# Fitting a nanobody to an S24/S26 peptidase domain

How do you bind a surface that mixes exposed backbone, greasy side chains and charged arginines? Backbone groups need precisely aligned hydrogen bonds, hydrocarbon needs cover from water, and charges need compensation when they are buried. That is the problem posed by our target, a bacterial peptidase S24/S26A/S26B/S26C domain-containing protein.

Target sequence: MSEGSCGNEPFALRVLGDSMSPEFEEGHIIIIDPDGRAVSGAYVLAQMNGEYIFRQLHIENDRYYLKPLNANYPTLEISGFSDIHGVIVQRAGRRRSERKHYD

Starting nanobody: QVQLVETGGGLVQPGGSLRLSCTASGFTLSSYYMHWVRQAPGKGLEWLSSISRGGGSTSYADSVKGRFTISRDNAKNTLYLQMNSLQPDDTAVYFCAREGGGIEVAGLEYWGQGTQVTVSS

Predicted complex (target, then binder):
Amino acid sequence: MSEGSCGNEPFALRVLGDSMSPEFEEGHIIIIDPDGRAVSGAYVLAQMNGEYIFRQLHIENDRYYLKPLNANYPTLEISGFSDIHGVIVQRAGRRRSERKHYD
Amino acid sequence: QVQLVETGGGLVQPGGSLRLSCTASGFTLSSYYMHWVRQAPGKGLEWLSSISRGGGSTSYADSVKGRFTISRDNAKNTLYLQMNSLQPDDTAVYFCAREGGGIEVAGLEYWGQGTQVTVSS
Repeated sequence: MSEGSCGNEPFALRVLGDSMSPEFEEGHIIIIDPDGRAVSGAYVLAQMNGEYIFRQLHIENDRYYLKPLNANYPTLEISGFSDIHGVIVQRAGRRRSERKHYD
Repeated sequence: QVQLVETGGGLVQPGGSLRLSCTASGFTLSSYYMHWVRQAPGKGLEWLSSISRGGGSTSYADSVKGRFTISRDNAKNTLYLQMNSLQPDDTAVYFCAREGGGIEVAGLEYWGQGTQVTVSS
């Protein structure tokens, strides 16, 4: 994310690669709510080593994990909510059937 | 200062056409993928179309495919959206957006103020 990426307004990202396949495919547009409630099971945007990734948040025994949906990618442990920059609230694709809202 | 300014909106009857323009300043348009999105009142953002840096690759959401055409004139630092066969459901504020960099996601960053399109009989 460049200038302005950490604001409070929802913003859009385009998915690259397959780390969250099959739920999120390359070319999908996802809408991020920076003020969204990050609960276990939510899809979240996180910053790791200066790069943005998105994953499914898993919270277990007060430990926080970023889980890919593609098994070829590692699950990463994080220290808490400080690495989370927002919650995915919408997906859009080329087809209308690919539109989905996440609560 | 990065700026995107959308123009060309207005009131049109169903079946009509409009051509939107997006003029970029503060950056070189040819270095970036560009997008059109829209937002109807009380609804979420809807991605419509994307175009590669040189214009050689385009993509469209099904809702607009065959009716809308994205194009760019990099020499004029301007992006276009030709909208044909407009319908009331196309009523929205239309924005252009610049795609940023990334590994797993690319941001649709730097939005203009938008231009209103109203399709009404």

Every structure and every effect on binding here is computed, not measured. Residues are numbered sequentially along each chain, without an antibody numbering scheme.

In the starting model, the binder's third variable loop, CDR3, lies along a target strand, where binder Glu104, Ala106 and Leu108 make backbone hydrogen bonds to target Leu16, Arg14 and Ala12. Each mutant is built on the running best, which is initially this design.

## G102L+E104I

G102L+E104I seems to diminish predicted affinity sharply. Beforehand, binder Gly102 only grazes target Leu16, but Glu104 is busy: besides its backbone bond, it hydrogen bonds to target Ser19, rests against Ile53 and forms a salt bridge with Arg55. The mutant cannot be placed reliably on the target. Isoleucine can supply neither polar side-chain contact, a plausible cause, though the added leucine may share the blame.

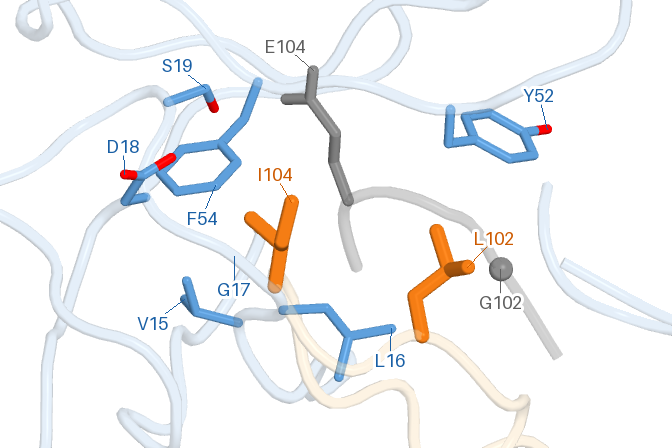
G102L+E104I laid onto the earlier design's pose, with old side chains in gray, new ones in orange and target residues, including Leu16 and Ser19, in blue. Dashes in these pictures mark polar contacts in a single prediction; some don't hold up in repeat predictions, and the text doesn't count them.

## I103R+E104D

Carrying I103R+E104D, the binder is predicted to be impaired relative to the running best. Binder Ile103 lies against target Glu51, so arginine looks like a natural partner, and aspartate keeps the charge at 104. Yet no dependable complex emerges. Matching charges on paper may not be enough when both side chains change their reach.

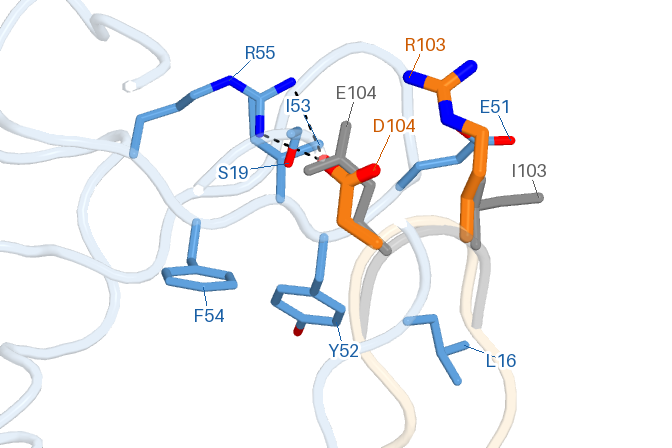
I103R+E104D near target Ser19, Glu51 and Arg55.

## Y33D+A106V

The expected effect of Y33D+A106V on affinity is detrimental. Binder Tyr33, in CDR1, originally skims target Arg14, while Ala106 bonds to that arginine's backbone. The mutant's placement is uncertain. Branched valine might crowd the paired backbones, but its effect cannot be separated from that of the new aspartate.

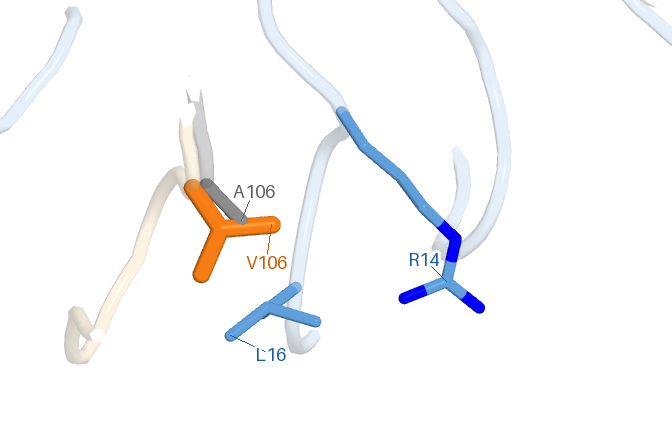
A106V beside target Arg14 and Leu16.

## E104D

E104D alone is predicted to bind more weakly than the running best. Aspartate is one methylene shorter than glutamate, which may make target Ser19 and Arg55 harder to reach with the loop as it stands. The mutant has no trustworthy pose in which to check that idea. The starting design stays.

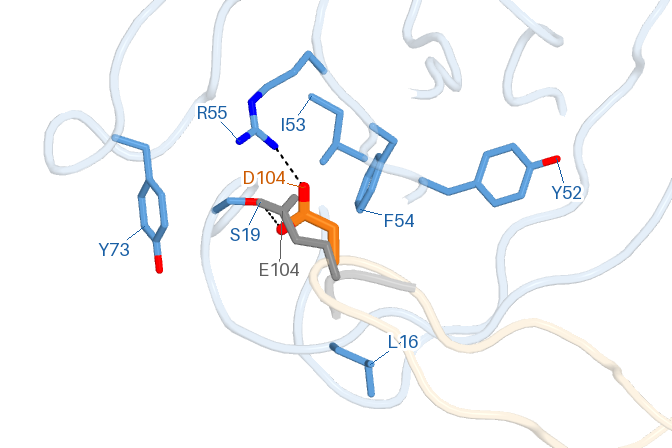
E104D among target Leu16, Ser19, Ile53 and Arg55.

## S59D+I103V

S59D+I103V seems to enhance predicted affinity. In CDR2, binder Ser59 hardly reaches target Arg94, whereas Asp59 forms a salt bridge with that loop residue. Binder Val103 keeps the contact that isoleucine makes with target Glu51. The new charge pair is the more visible explanation, although neither swap is tested alone. Both carry forward.

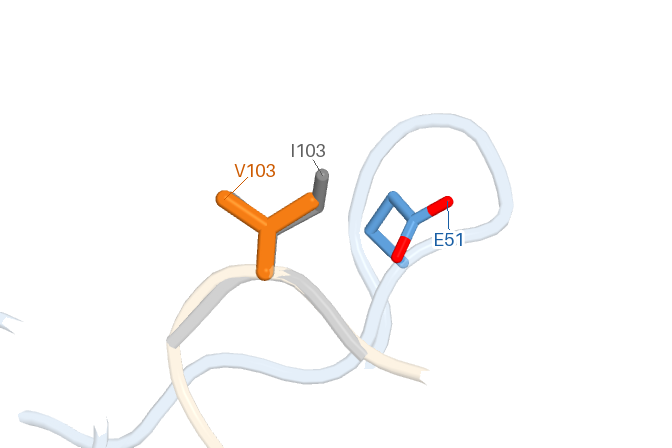
I103V next to target Glu51.

## A106L+L108W

With A106L+L108W, the binder's modelled binding is greatly impaired. Binder Ala106 and Leu108 both hydrogen bond to the target strand, and Leu108 also nestles against target Ala12. Once both are enlarged, no convincing bound arrangement appears. Extra bulk could hold the backbones too far apart to pair.

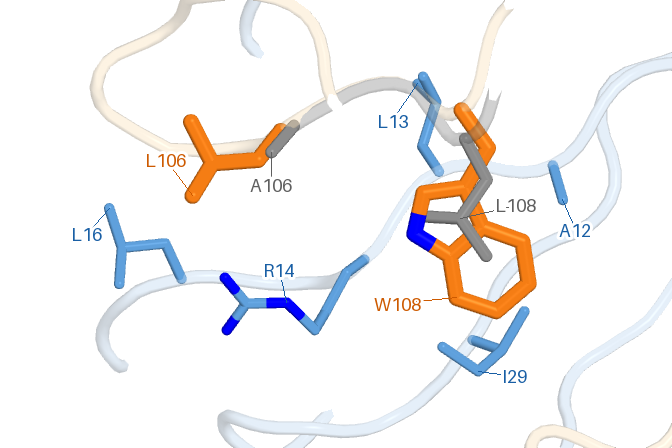
A106L+L108W along target Ala12, Leu13, Arg14 and Leu16.

## E109D

The computed effect of E109D on affinity is detrimental. Neither glutamate nor aspartate at this CDR3 position has a consistent target partner, so the contacts do not explain the loss.

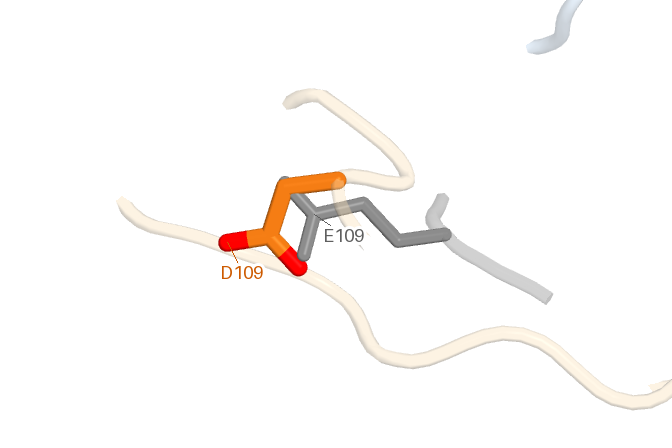
E109D, with no target residue close enough to be drawn.

## Y33R+G107W

Against the running best, the Y33R+G107W mutant is predicted to bind far more tightly. In CDR3, Gly107 has no side chain and only brushes target Ala12 and Leu13. Trp107 spreads across target Phe11, Leu13, Leu45 and Tyr52 and also reaches Glu3 and Gly4. A broad aromatic ring is well suited to covering this largely hydrophobic patch.

Binder Arg33 replaces a tyrosine that by now has no lasting contact, and it lies against target Arg14 despite their like charges. Elsewhere, binder Asp59 settles against target Arg94 while Asp62 loses its contact there. The tryptophan is a tempting explanation, but the gain belongs to the pair, and both swaps are kept.

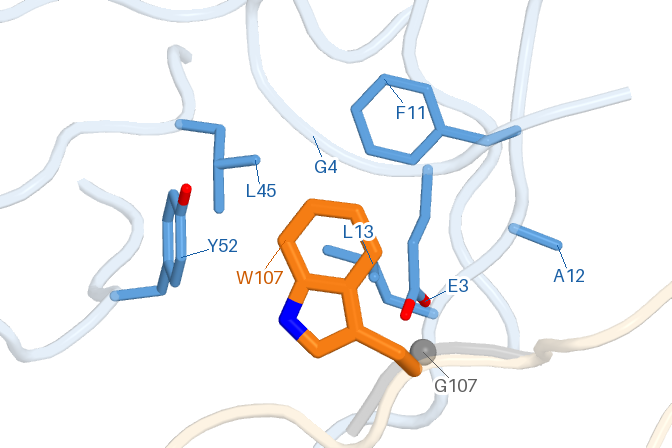
G107W with target Phe11, Leu13, Leu45 and Tyr52.

## R53S

R53S seems to leave predicted affinity intact. This CDR2 position makes no persistent target contact as either arginine or serine, which probably explains the indifference. The running best retains Arg53.

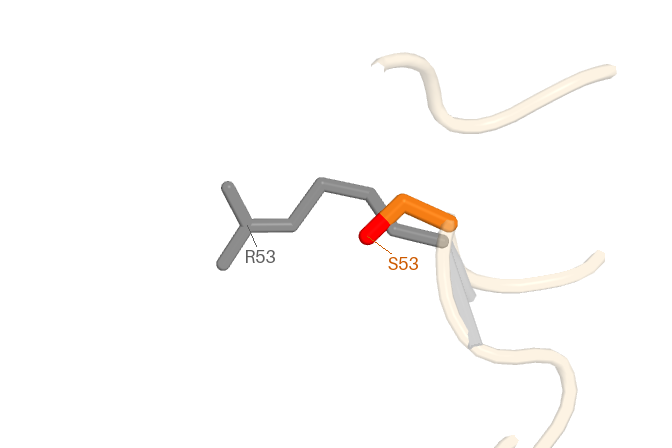
R53S, with no target residue near enough to appear.

## G102S+E104P

Carrying G102S+E104P, the binder is expected to be severely impaired, and its position on the target becomes unclear. Binder Gly102 has only a glancing contact to lose. Proline at 104, however, removes the carboxylate that serves target Ser19 and Arg55. It also lacks an amide hydrogen and restricts the backbone, so it may disturb the pairing with target Leu16.

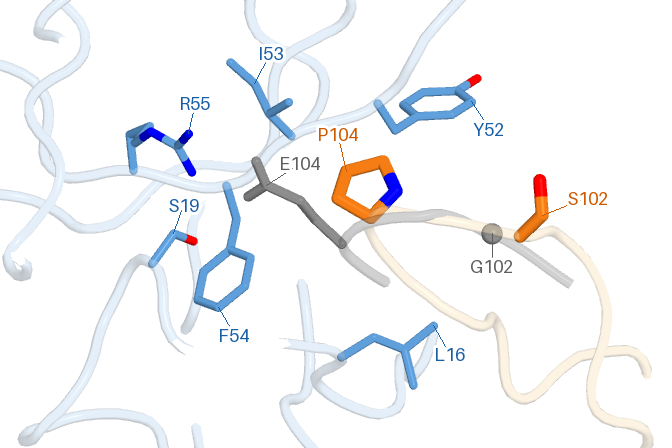
G102S+E104P near target Leu16, Ser19 and Arg55.

## V105L+A106Y

The predicted effect of V105L+A106Y on affinity is strongly detrimental. In CDR3, Val105 sits against target Leu13, Tyr52 and Phe54, and leucine keeps these while adding Val15 and Ile53. Binder Tyr106 preserves alanine's backbone bond to target Arg14 and its contact with Leu16, and it now leans on Arg14 as well.

The contacts alone do not account for the drop. Perhaps the larger residues fit only with strain: touching more of the target need not mean fitting it better.

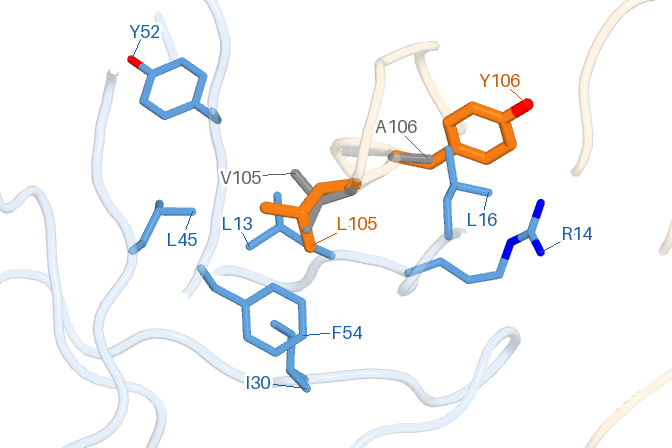
V105L+A106Y among target Leu13, Arg14, Leu16, Tyr52 and Phe54.

## G102I+A106L

Compared with the running best, G102I+A106L is computed to bind far more weakly. Binder Gly102 and Ala106 are both small and both near target Leu16. The mutant yields no reliable complex, so crowding around that leucine is only an inference, though it agrees with the earlier mutants that enlarge either position.

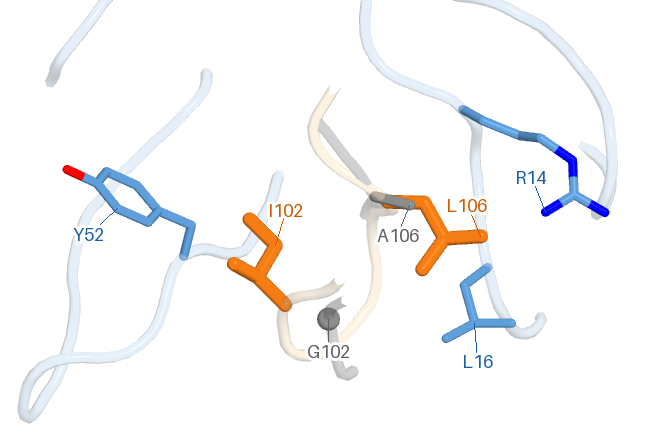
G102I+A106L beside target Arg14, Leu16 and Tyr52.

## L108D

L108D seems to diminish modelled affinity greatly. Binder Leu108 covers target Ala12 and Leu13 while bonding to the Ala12 backbone. With aspartate, the binding geometry is unresolved. This single swap suggests that the spot needs a nonpolar side chain, since a carboxylate would have to shed water with no opposite charge to repay it.

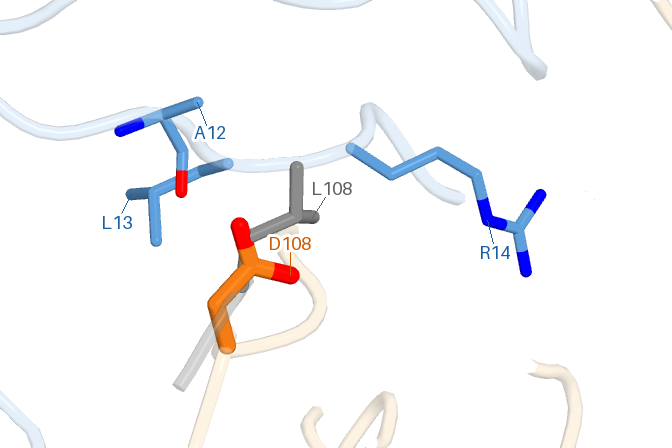
L108D by target Ala12, Leu13 and Arg14.

## E104D+W107L

With E104D+W107L, the binder is essentially unchanged in predicted binding. Asp104 keeps glutamate's contacts with target Leu16, Ser19, Ile53 and Arg55, and it also meets Phe54 and hydrogen bonds to its backbone. Of tryptophan's partners, Leu107 retains only target Phe11, and binder Leu108 loses touch with target Leu13.

The shorter acid, unfavorable in the starting design, can therefore fit in this setting. Its new contacts may offset the reduced cover at 107, but the two effects are not separated. Neither swap is adopted.

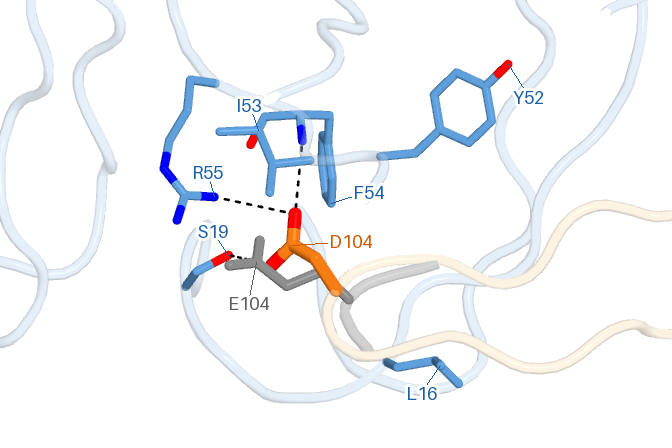
E104D with target Ser19, Ile53, Phe54 and Arg55.

## G102L+V105D

The expected effect of G102L+V105D on affinity is heavily detrimental, and no credible pose remains. Aspartate puts a charge where binder Val105 meets the hydrophobic surfaces of target Leu13, Tyr52 and Phe54, which is probably costly. Replacing Gly102, near target Leu16, may also restrict the loop's shape.

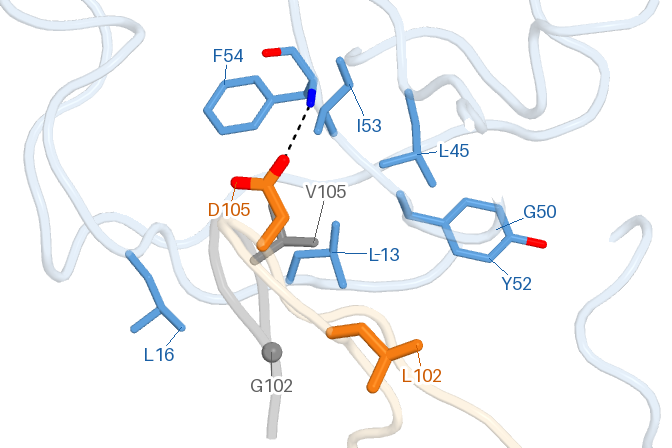
G102L+V105D near target Leu13, Leu16, Tyr52 and Phe54.

## E109L

The E109L mutant is predicted to bind more tightly than the running best. Binder Glu109 sits at the fringe of target Glu3, acid near acid. Leu109 rests directly against that residue, although binder Trp111 gives up a contact with target Ala12. Removing the negative charge plausibly allows a closer approach, a relief that the earlier aspartate could not offer. The swap carries forward.

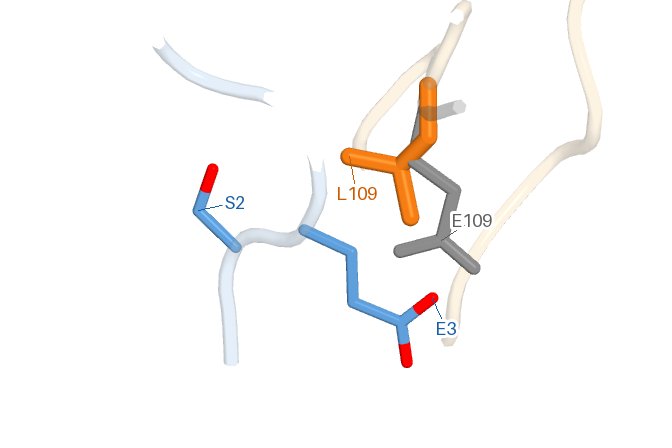
E109L beside target Ser2 and Glu3.

## E99W

E99W seems to diminish computed affinity steeply. At the start of CDR3, Glu99 lies against target Arg14 and forms a salt bridge with it. The tryptophan mutant cannot be positioned with confidence. It likely suffers from the lost charge pair, the added bulk or both, especially with binder Arg33 also close to that arginine.

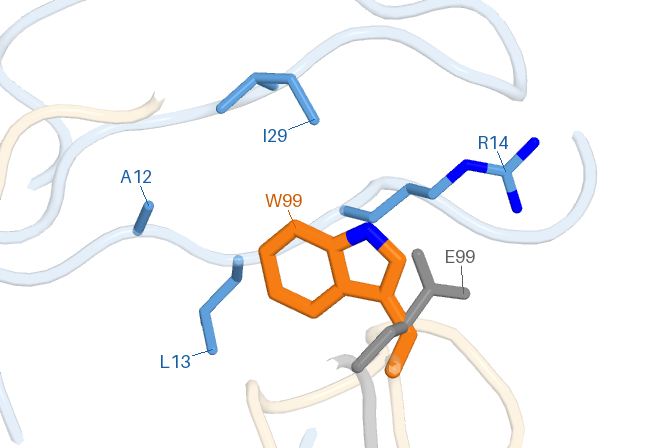
E99W near target Ala12, Leu13, Arg14 and Ile29.

## The resulting design

The overall best carries Y33R+S59D+I103V+G107W+E109L. It is predicted to bind far better than the starting nanobody, and its interface is modelled with confidence.

Final sequence: QVQLVETGGGLVQPGGSLRLSCTASGFTLSSYRMHWVRQAPGKGLEWLSSISRGGGSTDYADSVKGRFTISRDNAKNTLYLQMNSLQPDDTAVYFCAREGGGVEVAWLLYWGQGTQVTVSS

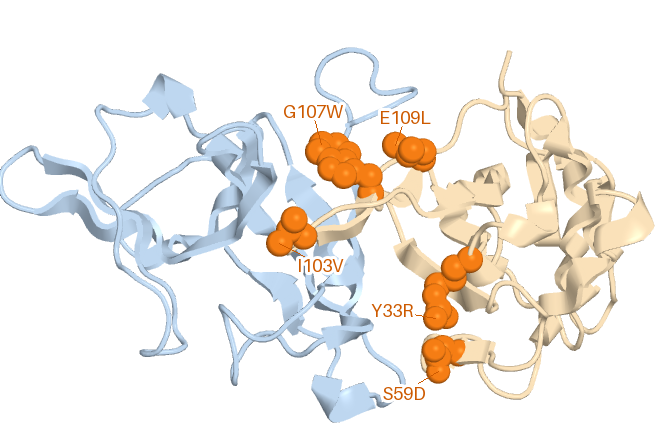
The whole final complex, with the target in pale blue, the binder in pale orange and side chains that differ from the start as orange spheres.

## What this target wants

The predictions favor a CDR3 that pairs its backbone with target Ala12, Arg14 and Leu16 and covers the adjoining hydrophobic surface. That means compact Val105, small Ala106 and nonpolar Leu108. Position 107 has room for tryptophan, though leucine is tolerated alongside Asp104. At 109, near target Glu3, leucine is preferred to an acid.

Around this core, the models favor acids facing arginines: binder Glu99 with target Arg14, Glu104 with Arg55, Asp59 with Arg94 and Asp62 with Arg96. Binder Arg33 is an exception whose own contribution is unknown. The framework adds hydrophobic cover, with binder Leu45 on target Pro10, Phe11 and Ile31, and binder Trp47 on target Ile29.

The predictions argue against removing the acids at 99 and 104 or putting one at 105 or 108. Every mutant that enlarges Gly102 or Ala106 also fares worse, always alongside another swap, so the cautious choice is to keep both small.